The target is a PAS domain-containing protein from Rhodopseudomonas.

Target sequence: MFANPSSVEVVRHVPHRWLISQWARGGRIPDPAMVPFAFEPASLDMSRSIVTRVVGLAEPRRYQILHYGSLLSAATGLEPRGLHLDEFLSPAARDHMLAQYELCRRSRKPVYSISSVSDAHDVPVDYEKLLLPFTNAGGEVHCIFTTSLLISTEGRFERDGIFANGDFPAPRSAVVYTINVARQNLVPSSVAV

Starting minibinder sequence: MEEEKLLEELSKLAEAIQAAGDKELYKEAQKVFIKLNNIPATDEEEYAEILKKMIEAFKKLLE

Computed backbone of the complex, before any changes:
């Protein structure tokens, strides 16, 4: 997947910039269940968010859904908690989404995208998506937080809109960024031998 | 491993706090989490002590 390196200024939705800033204070989390506690409540909307656990050592990794926001469930008609991303998405949507998750895990950076999909009436629906990688104590990315927001109001982000047939469509177009930001409270330097 | 047991207990407490649906409890849990999670740890023993403190604090919030 090709991605554009960028600064936080490309992130259109200001609360998503705040999520990146809050993530940057640590970017570490003991367990995926703690993800919501990493953010200020005013910045966070779990109803349009996904929390996944990174599973296995194979390339590419698998991503098990631990939280799937209620707005997403209402829009898709799906309750995919416990499933892996590769189990419930169509092949085309799966490949696009997994590529962003893999980019986020491998780069250890926030991944931001602006995507366009067609709703059931061939009307474009534009949305932004933010992926934040959380590391464990060993420095491995073990959890990815994802949140999305509808940009366009012409198309419908609901079951009879872009999720007609109970499936998330592959995007017509997407622009993907990795966000350059330093994590602020990283583990102190240790003297190497 | 002790770390695995601590993480499992912490996960259960975190889920319990979220399931309570109490906005003020959630805010207090966030404050405690951010404070303790920002403490640097240079080895596994220091990290385990941070996890134990999180567990104790979350247990108190749920009392």
């Amino acid at each position: 997947m090709f991605a554009n390196p960028s600064s936080v200024e490309v992130v259109r939705h200001v609360p998503h910039r705040w999520l990146i800033s809050q993530w940057a204070r640590g970017g570490r989390i003991p367990d995926p269940a703690m993800v919501p506690f990493a953010f200020e409540p005013a910045s966070l909307d779990m109803s349009r968010s996904i929390v996944t656990r990174v599973v296995g050592l194979a390339e590419p990794r698998r991503y098990q859904i631990l939280h799937y926001g209620s707005l997403l469930s209402a829009a898709t008609g799906l309750e995919p908690r416990g499933l892996h991303l590769d189990e419930f998405l169509s092949p085309a949507a799966r490949d696009h989404m997994l590529a962003q998750y893999e980019l986020c895990r491998r780069s250890r950076k926030p991944v931001y995208s602006i995507s366009s999909v067609s709703d059931a009436h061939d009307v474009p629906v534009d949305y932004e998506k933010l992926l934040l990688p959380f590391t464990n104590a060993g420095g491995e990315v073990h959890c990815i937080f994802t949140t999305s927001l509808l940009i366009s109001t012409e198309g419908r982000f609901e079951r009879d809109g872009i999720f007609a047939n109970g499936d998330f469509p592959a995007p017509r177009s997407a622009v993907v960024y990795t966000i350059n930001v330093a994590r602020q409270n990283l583990v102190p330097s240790s003297v190497a031998v | 491993m002790e770390e695995e047991k601590l993480l499992e207990e912490l996960s259960k407490l975190a889920e319990a706090i979220q399931a309570a649906g109490d906005k003020e409890l959630y805010k207090e849990a966030q404050k405690v989490f951010i404070k303790l999670n920002n403490i640097p740890a240079t080895d596994e023993e220091e990290y385990a002590e941070i996890l134990k403190k999180m567990i104790e604090a979350f247990k108190k919030l749920l009392e």

All structures and binding effects described here are computed, and confirming them would take experiments.

## Step 1: L7V/I17W

In the binder's first helix, L7 rests on target P30 and I17 on target F37. L7V/I17W likely makes a looser binder than the template, the best design so far, and is dropped. V7 reaches target D31 as well as P30, and W17 stays on F37, but binder Y26 loses its hydrogen bond to the target backbone. The bulky tryptophan may disturb its neighbors, though the two mutations cannot be separated.

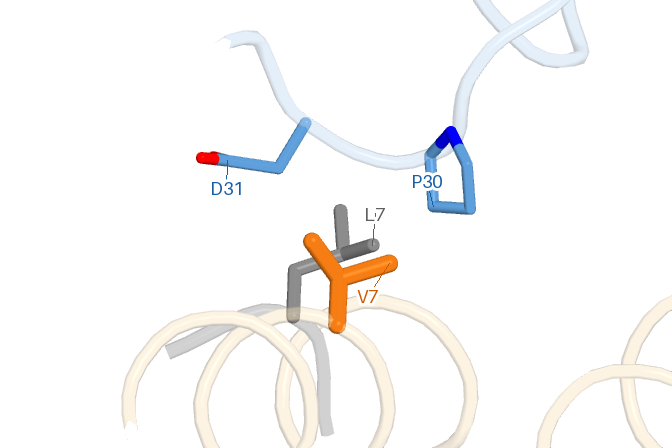
L7V beside target P30 and D31, with the old side chain gray, the new one orange and target residues blue. Only one of the repeated predictions is pictured each time, with dashes for its possible hydrogen bonds; only those that persist from model to model count as bonds in the text.

## Step 2: A14V

Binder A14, also in helix 1, sits against target A33, M34 and F37. Compared with the template, A14V is predicted to bind worse. Valine keeps M34 and F37 but loses A33, while binder Q18 and Y26 lose their hydrogen bonds to the target backbone. The branched side chain probably wedges apart closely fitted surfaces.

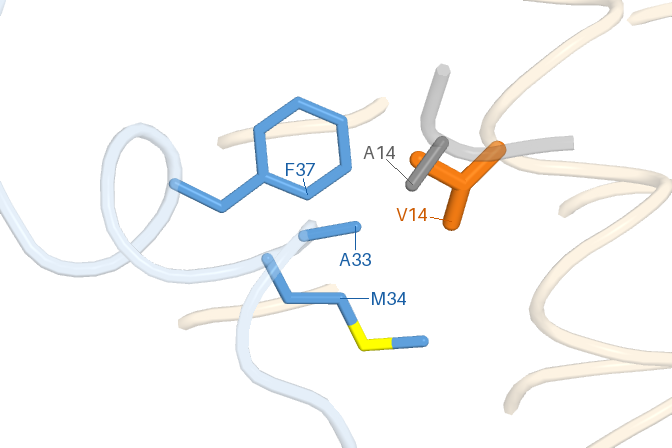
A14V with target A33, M34 and F37.

## Step 3: A29D

Binder A29, in helix 2, touches the ring of target F37. With A29D in place, modelled binding is looser. Aspartate still meets the ring, but binder F58 leaves it, and binder Q30 leaves target P41. A carboxylate beside a phenyl ring probably gives up water without finding a polar partner.

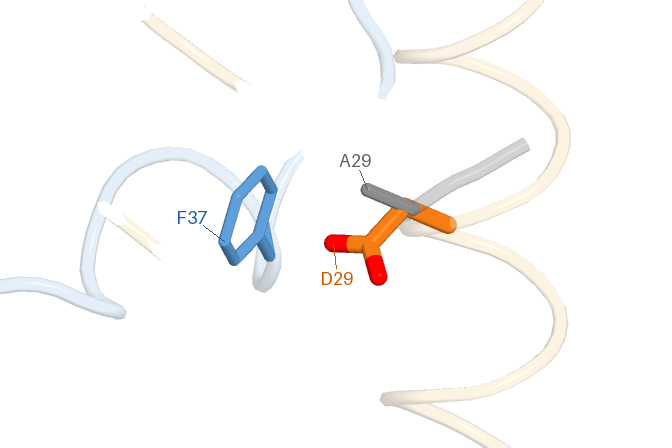
A29D with target F37.

## Step 4: S11F/A29R

Binder S11, in helix 1, hydrogen-bonds to target D31, and binder A29 lies against target F37. S11F/A29R likely makes a far looser binder than the template. The complex cannot be modelled reliably, so its contacts are unknown. Both mutations put large side chains where small ones stood, making crowding plausible at either site.

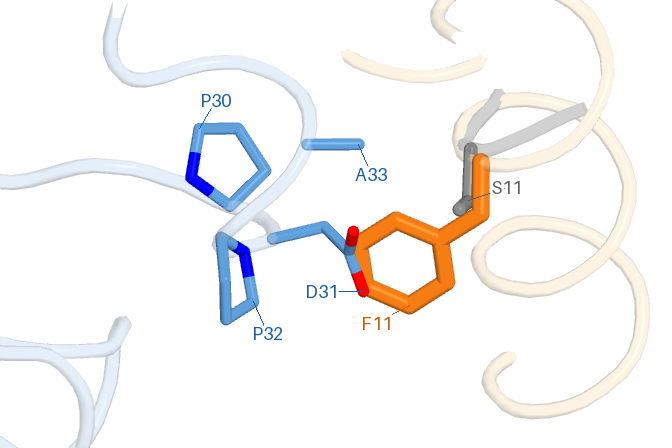
S11F, laid onto the template's pose, with target P30, D31, P32 and A33.

## Step 5: F33M

From helix 2, binder F33 spans target P30, M34, F37 and A38. The F33M variant's predicted binding is much worse than the template's. Methionine retains M34 and F37 but gives up P30 and A38. Hydrophobicity alone seems insufficient: a slender, flexible chain does not cover this patch as a broad ring does.

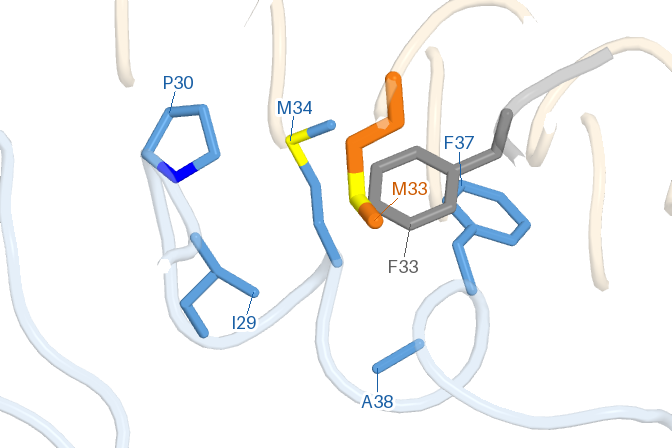
F33M with target I29, P30, M34, F37 and A38.

## Step 6: F33K

F33K replaces the same binder ring, seated among target P30, M34, F37 and A38, with lysine. Once this mutation is made, the binder is expected to hold far more loosely. No trustworthy bound arrangement emerges. Lysine presumably adds the cost of burying a charge to the loss of the ring, and the starting design remains the template.

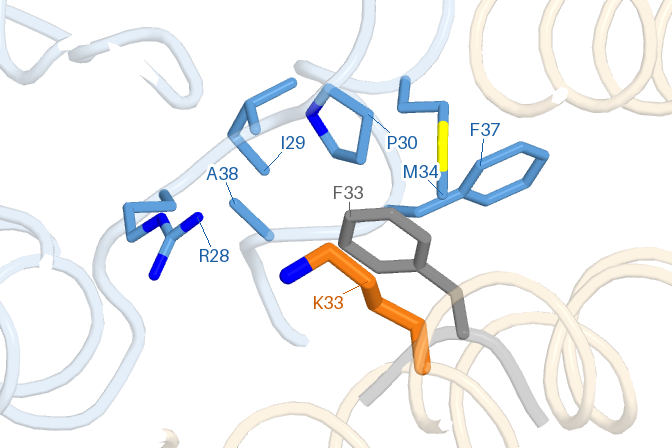
F33K with target R28, I29, P30, M34, F37 and A38.

## Step 7: L7I

Binder L7 leans on target P30, and L7I moves its branch point closer to the backbone. The mutation likely makes a tighter binder, which becomes the template. I7 touches both P30 and D31, and binder I34 gains target A38, F39 and E40, although other packing is lost, including binder F58 on target F37. A small reseating of the binder may explain the gain better than the D31 contact, which valine also makes in step 1.

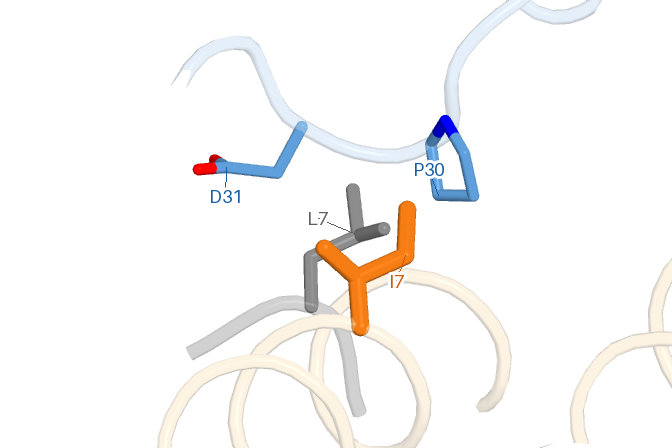
L7I with target P30 and D31.

## Step 8: S11Y

In the new template, binder S11 only grazes target D31 and M34. Set against that template, S11Y is computed to bind much worse. Its placement on the target is too uncertain to assign contacts. The result echoes the phenylalanine-containing variant of step 4 and suggests that position 11 lacks room for an aromatic ring.

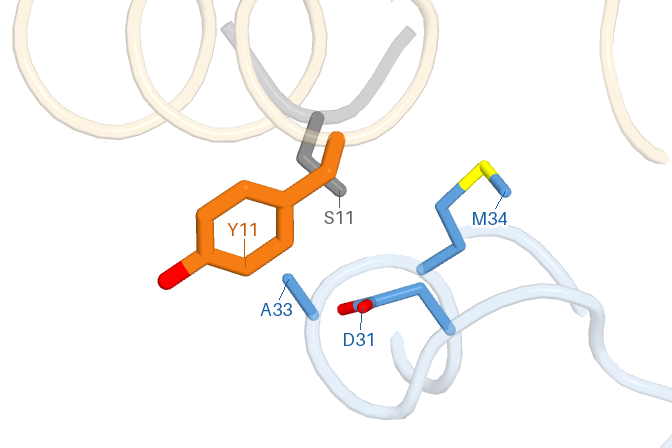
S11Y with target D31, A33 and M34.

## Step 9: S11A

S11A removes the hydroxyl from the binder serine that skims target D31 and M34. With alanine installed, predicted binding tightens, and the mutation joins L7I in the template. A11 settles against D31, while binder A14 gains target M34 and binder Q18 gains target P36. Alanine favors helices and has no hydroxyl to desolvate, which may let helix 1 sit more snugly.

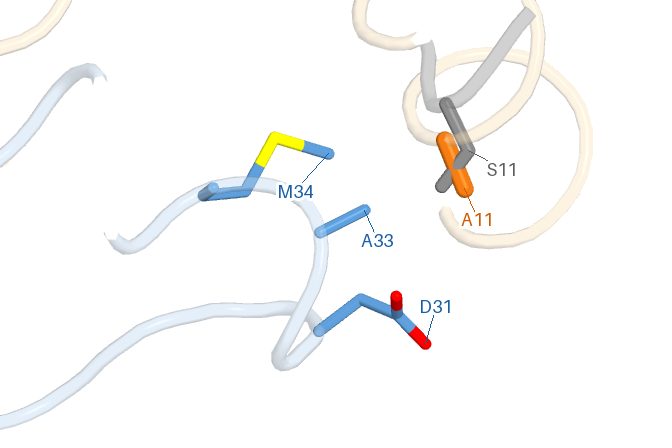
S11A with target D31, A33 and M34.

## Step 10: E3L

Binder E3, near the start of helix 1, makes only glancing contact with target A137. E3L likely loosens binding relative to the template. Leucine finds no lasting partner on the target, and the contacts do not explain the loss.

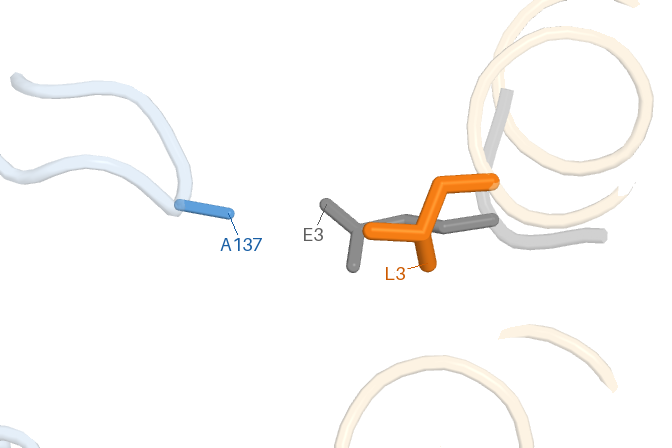
E3L with target A137.

## Step 11: A11G/N37T

Binder A11 rests on target D31, and binder N37, in helix 2, hydrogen-bonds to the backbone of target R28. The A11G/N37T variant is predicted to bind much worse than the template. T37 keeps that bond, but G11 scarcely reaches target D31 and A33. The packing gained in step 9 disappears, and binder F33 leaves target P30. Glycine and threonine are both poor helix formers, so either could contribute.

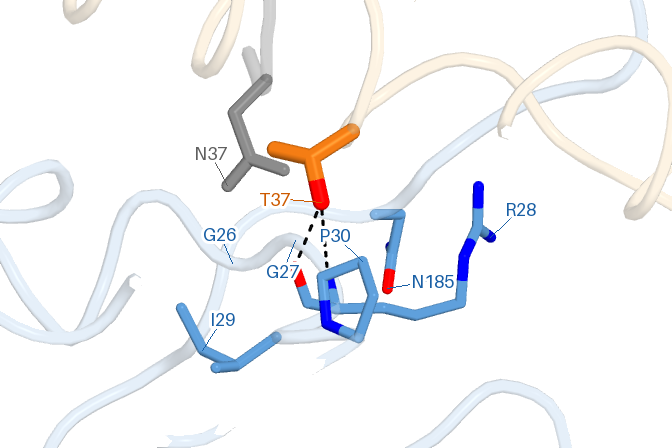
N37T with target G26, G27, R28, I29, P30 and N185.

## Step 12: A11M

A11M lengthens the small binder side chain lying on target D31. Once methionine is introduced, the binder is expected to bind far more loosely. M11 itself touches target D31, A33 and M34, yet binder I7 loses D31, and binder Q18 and Y26 no longer pack against target P36. The long chain probably props the interface open, gaining contacts at its neighbors' expense.

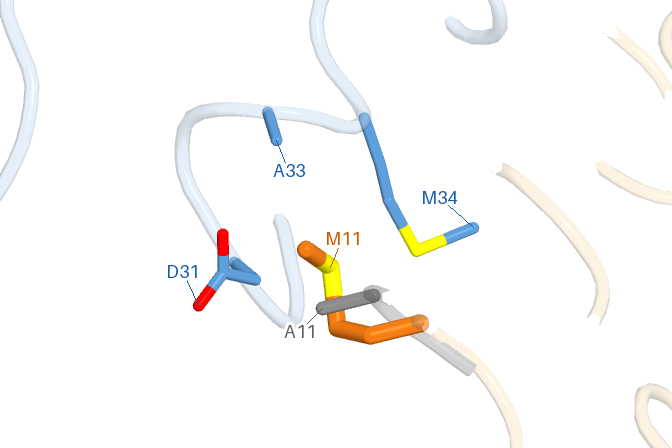
A11M with target D31, A33 and M34.

## Step 13: E3Y/A14P

Binder E3 brushes target A137, while binder A14 meets target M34 and F37. E3Y/A14P likely yields a looser binder. Y3 remains marginal, and P14 adds target A33, but binder Q18 loses its packing against target P36 and F37. Proline lacks the amide hydrogen a helix needs and may distort helix 1, although step 10 suggests that replacing E3 can also carry a cost.

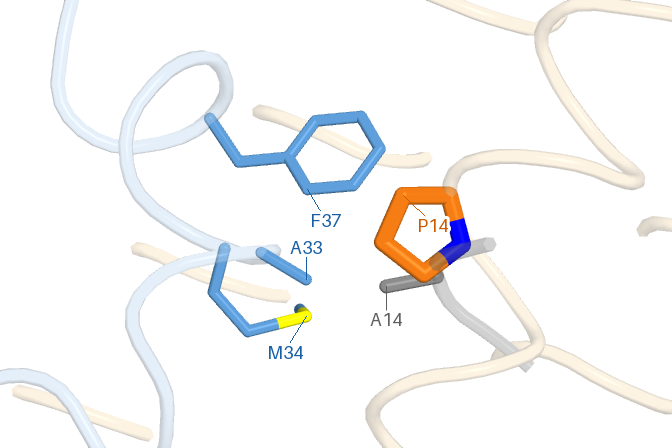
A14P with target A33, M34 and F37.

## Step 14: L10A/Q30R

Binder L10, in helix 1, covers target P30 and M34, and binder Q30, in helix 2, lies on target F37. Against the template, L10A/Q30R is computed to bind better, and both mutations are carried forward.

A10 hardly touches target M34, which binder M54 now contacts. R30 extends along target F37, F39 and E40, hydrogen-bonds to the backbone of F37 and F39, and forms a salt bridge with E40, though it also approaches the positive charge of target R25. Arginine's reach and multiple hydrogen-bond donors offer a plausible explanation, but the smaller residue at position 10 may share the credit.

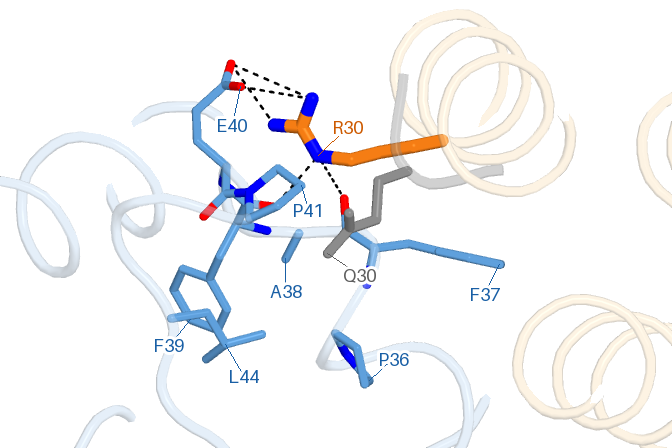
Q30R with target P36 through P41 and L44.

## Step 15: A11S/R30Q

A11S/R30Q restores two starting residues, replacing the alanine on target D31 and the arginine paired with target E40. With both restored, modelled binding is looser. S11 hydrogen-bonds to D31, and Q30 bonds to the backbone of target P36 while touching F37 and P41, but the salt bridge and arginine's backbone bonds are gone. Their loss may matter, yet step 9 already favors alanine over serine, so arginine's contribution is not isolated.

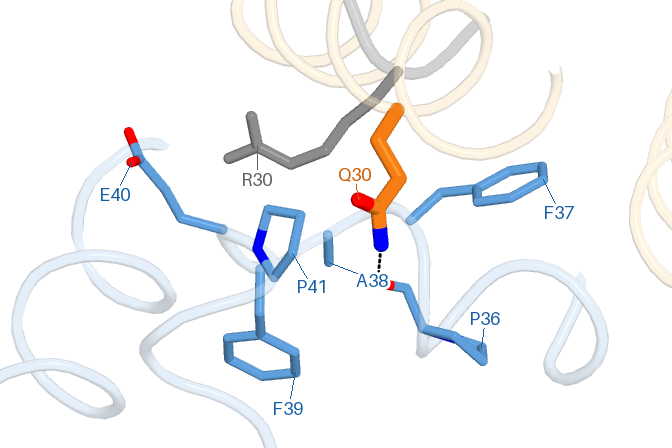
R30Q with target P36 through P41.

## Step 16: A11S/D43A

Binder A11 contacts target D31, whereas D43, in a binder loop, has no consistent target partner. A11S/D43A likely makes a looser binder than the template. S11 again hydrogen-bonds to D31, and A43 stays unengaged. Together with steps 9 and 15, this suggests that serine's hydrogen bond does not repay the loss of alanine, though an effect of D43A cannot be excluded.

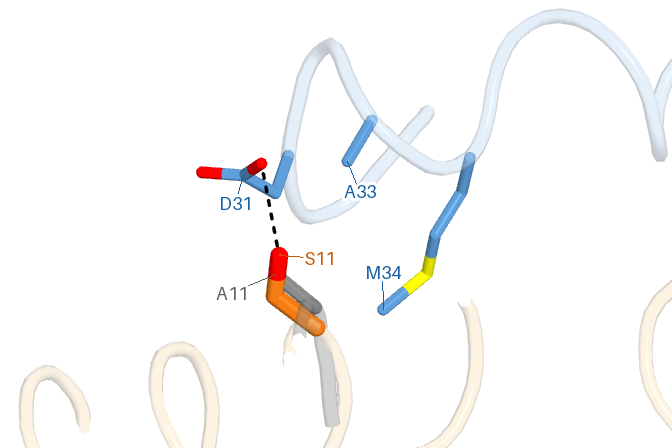
A11S with target D31, A33 and M34.

## Step 17: E15D/Q18K

In helix 1, binder E15 touches target A33, while binder Q18 hydrogen-bonds to that residue's backbone and lies against target P36 and F37. The predicted binding of E15D/Q18K is about equal to that of the template, which is retained. The shorter D15 only just reaches A33, and K18 loses P36 but keeps F37 and the backbone bond. Lysine can apparently stand in for glutamine as a hydrogen-bond donor.

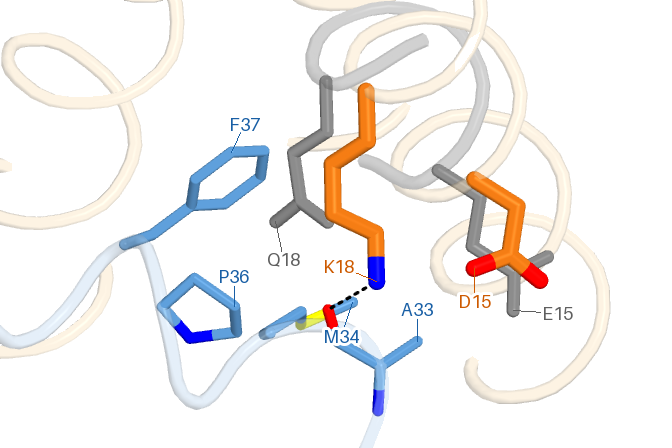
Q18K and E15D with target A33, M34, P36 and F37.

## The resulting design

The best design carries L7I/L10A/S11A/Q30R. It is predicted to bind far better than the starting design, and its interface is modelled with confidence.

Final sequence: MEEEKLIEEAAKLAEAIQAAGDKELYKEARKVFIKLNNIPATDEEEYAEILKKMIEAFKKLLE

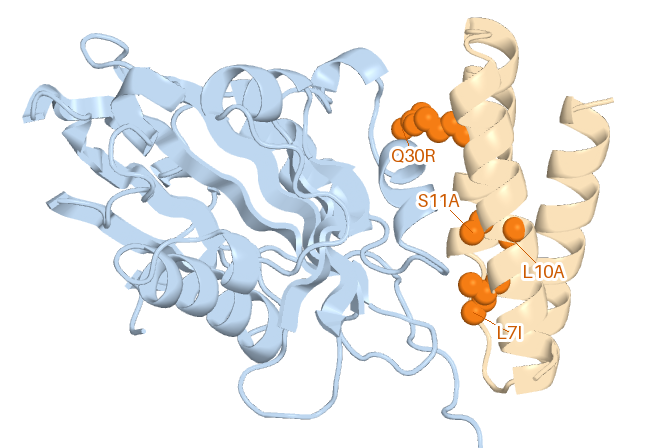
The whole final complex, with the target pale blue, the binder pale orange and side chains that differ from the start as orange spheres.

The predictions favor a binder that surrounds the nonpolar patch formed by target P30, M34 and F37. Binder F33 spans all three and is best left as a broad aromatic ring. Binder I17, Y26, A29 and F58 gather around target F37, while isoleucine is preferred at position 7, against target P30 and D31. Where helix 1 passes close to the target, at positions 11 and 14, alanine fares best among the residues tried.

Around this core, the favored design directs polar side chains at the target backbone: binder Q18 to A33, Y26 to P36, and N37 to R28. Arginine at position 30, favored together with alanine at 10, adds backbone bonds and a salt bridge to target E40.

The predictions argue against bulk at binder position 11, valine at 14, aspartate at 29, methionine or lysine at 33, and leucine at 3. Glycine and proline in the contacting part of helix 1 are also suspect, though each appears only alongside another mutation. Extra contacts at one position are best avoided when they pull its neighbors off the target.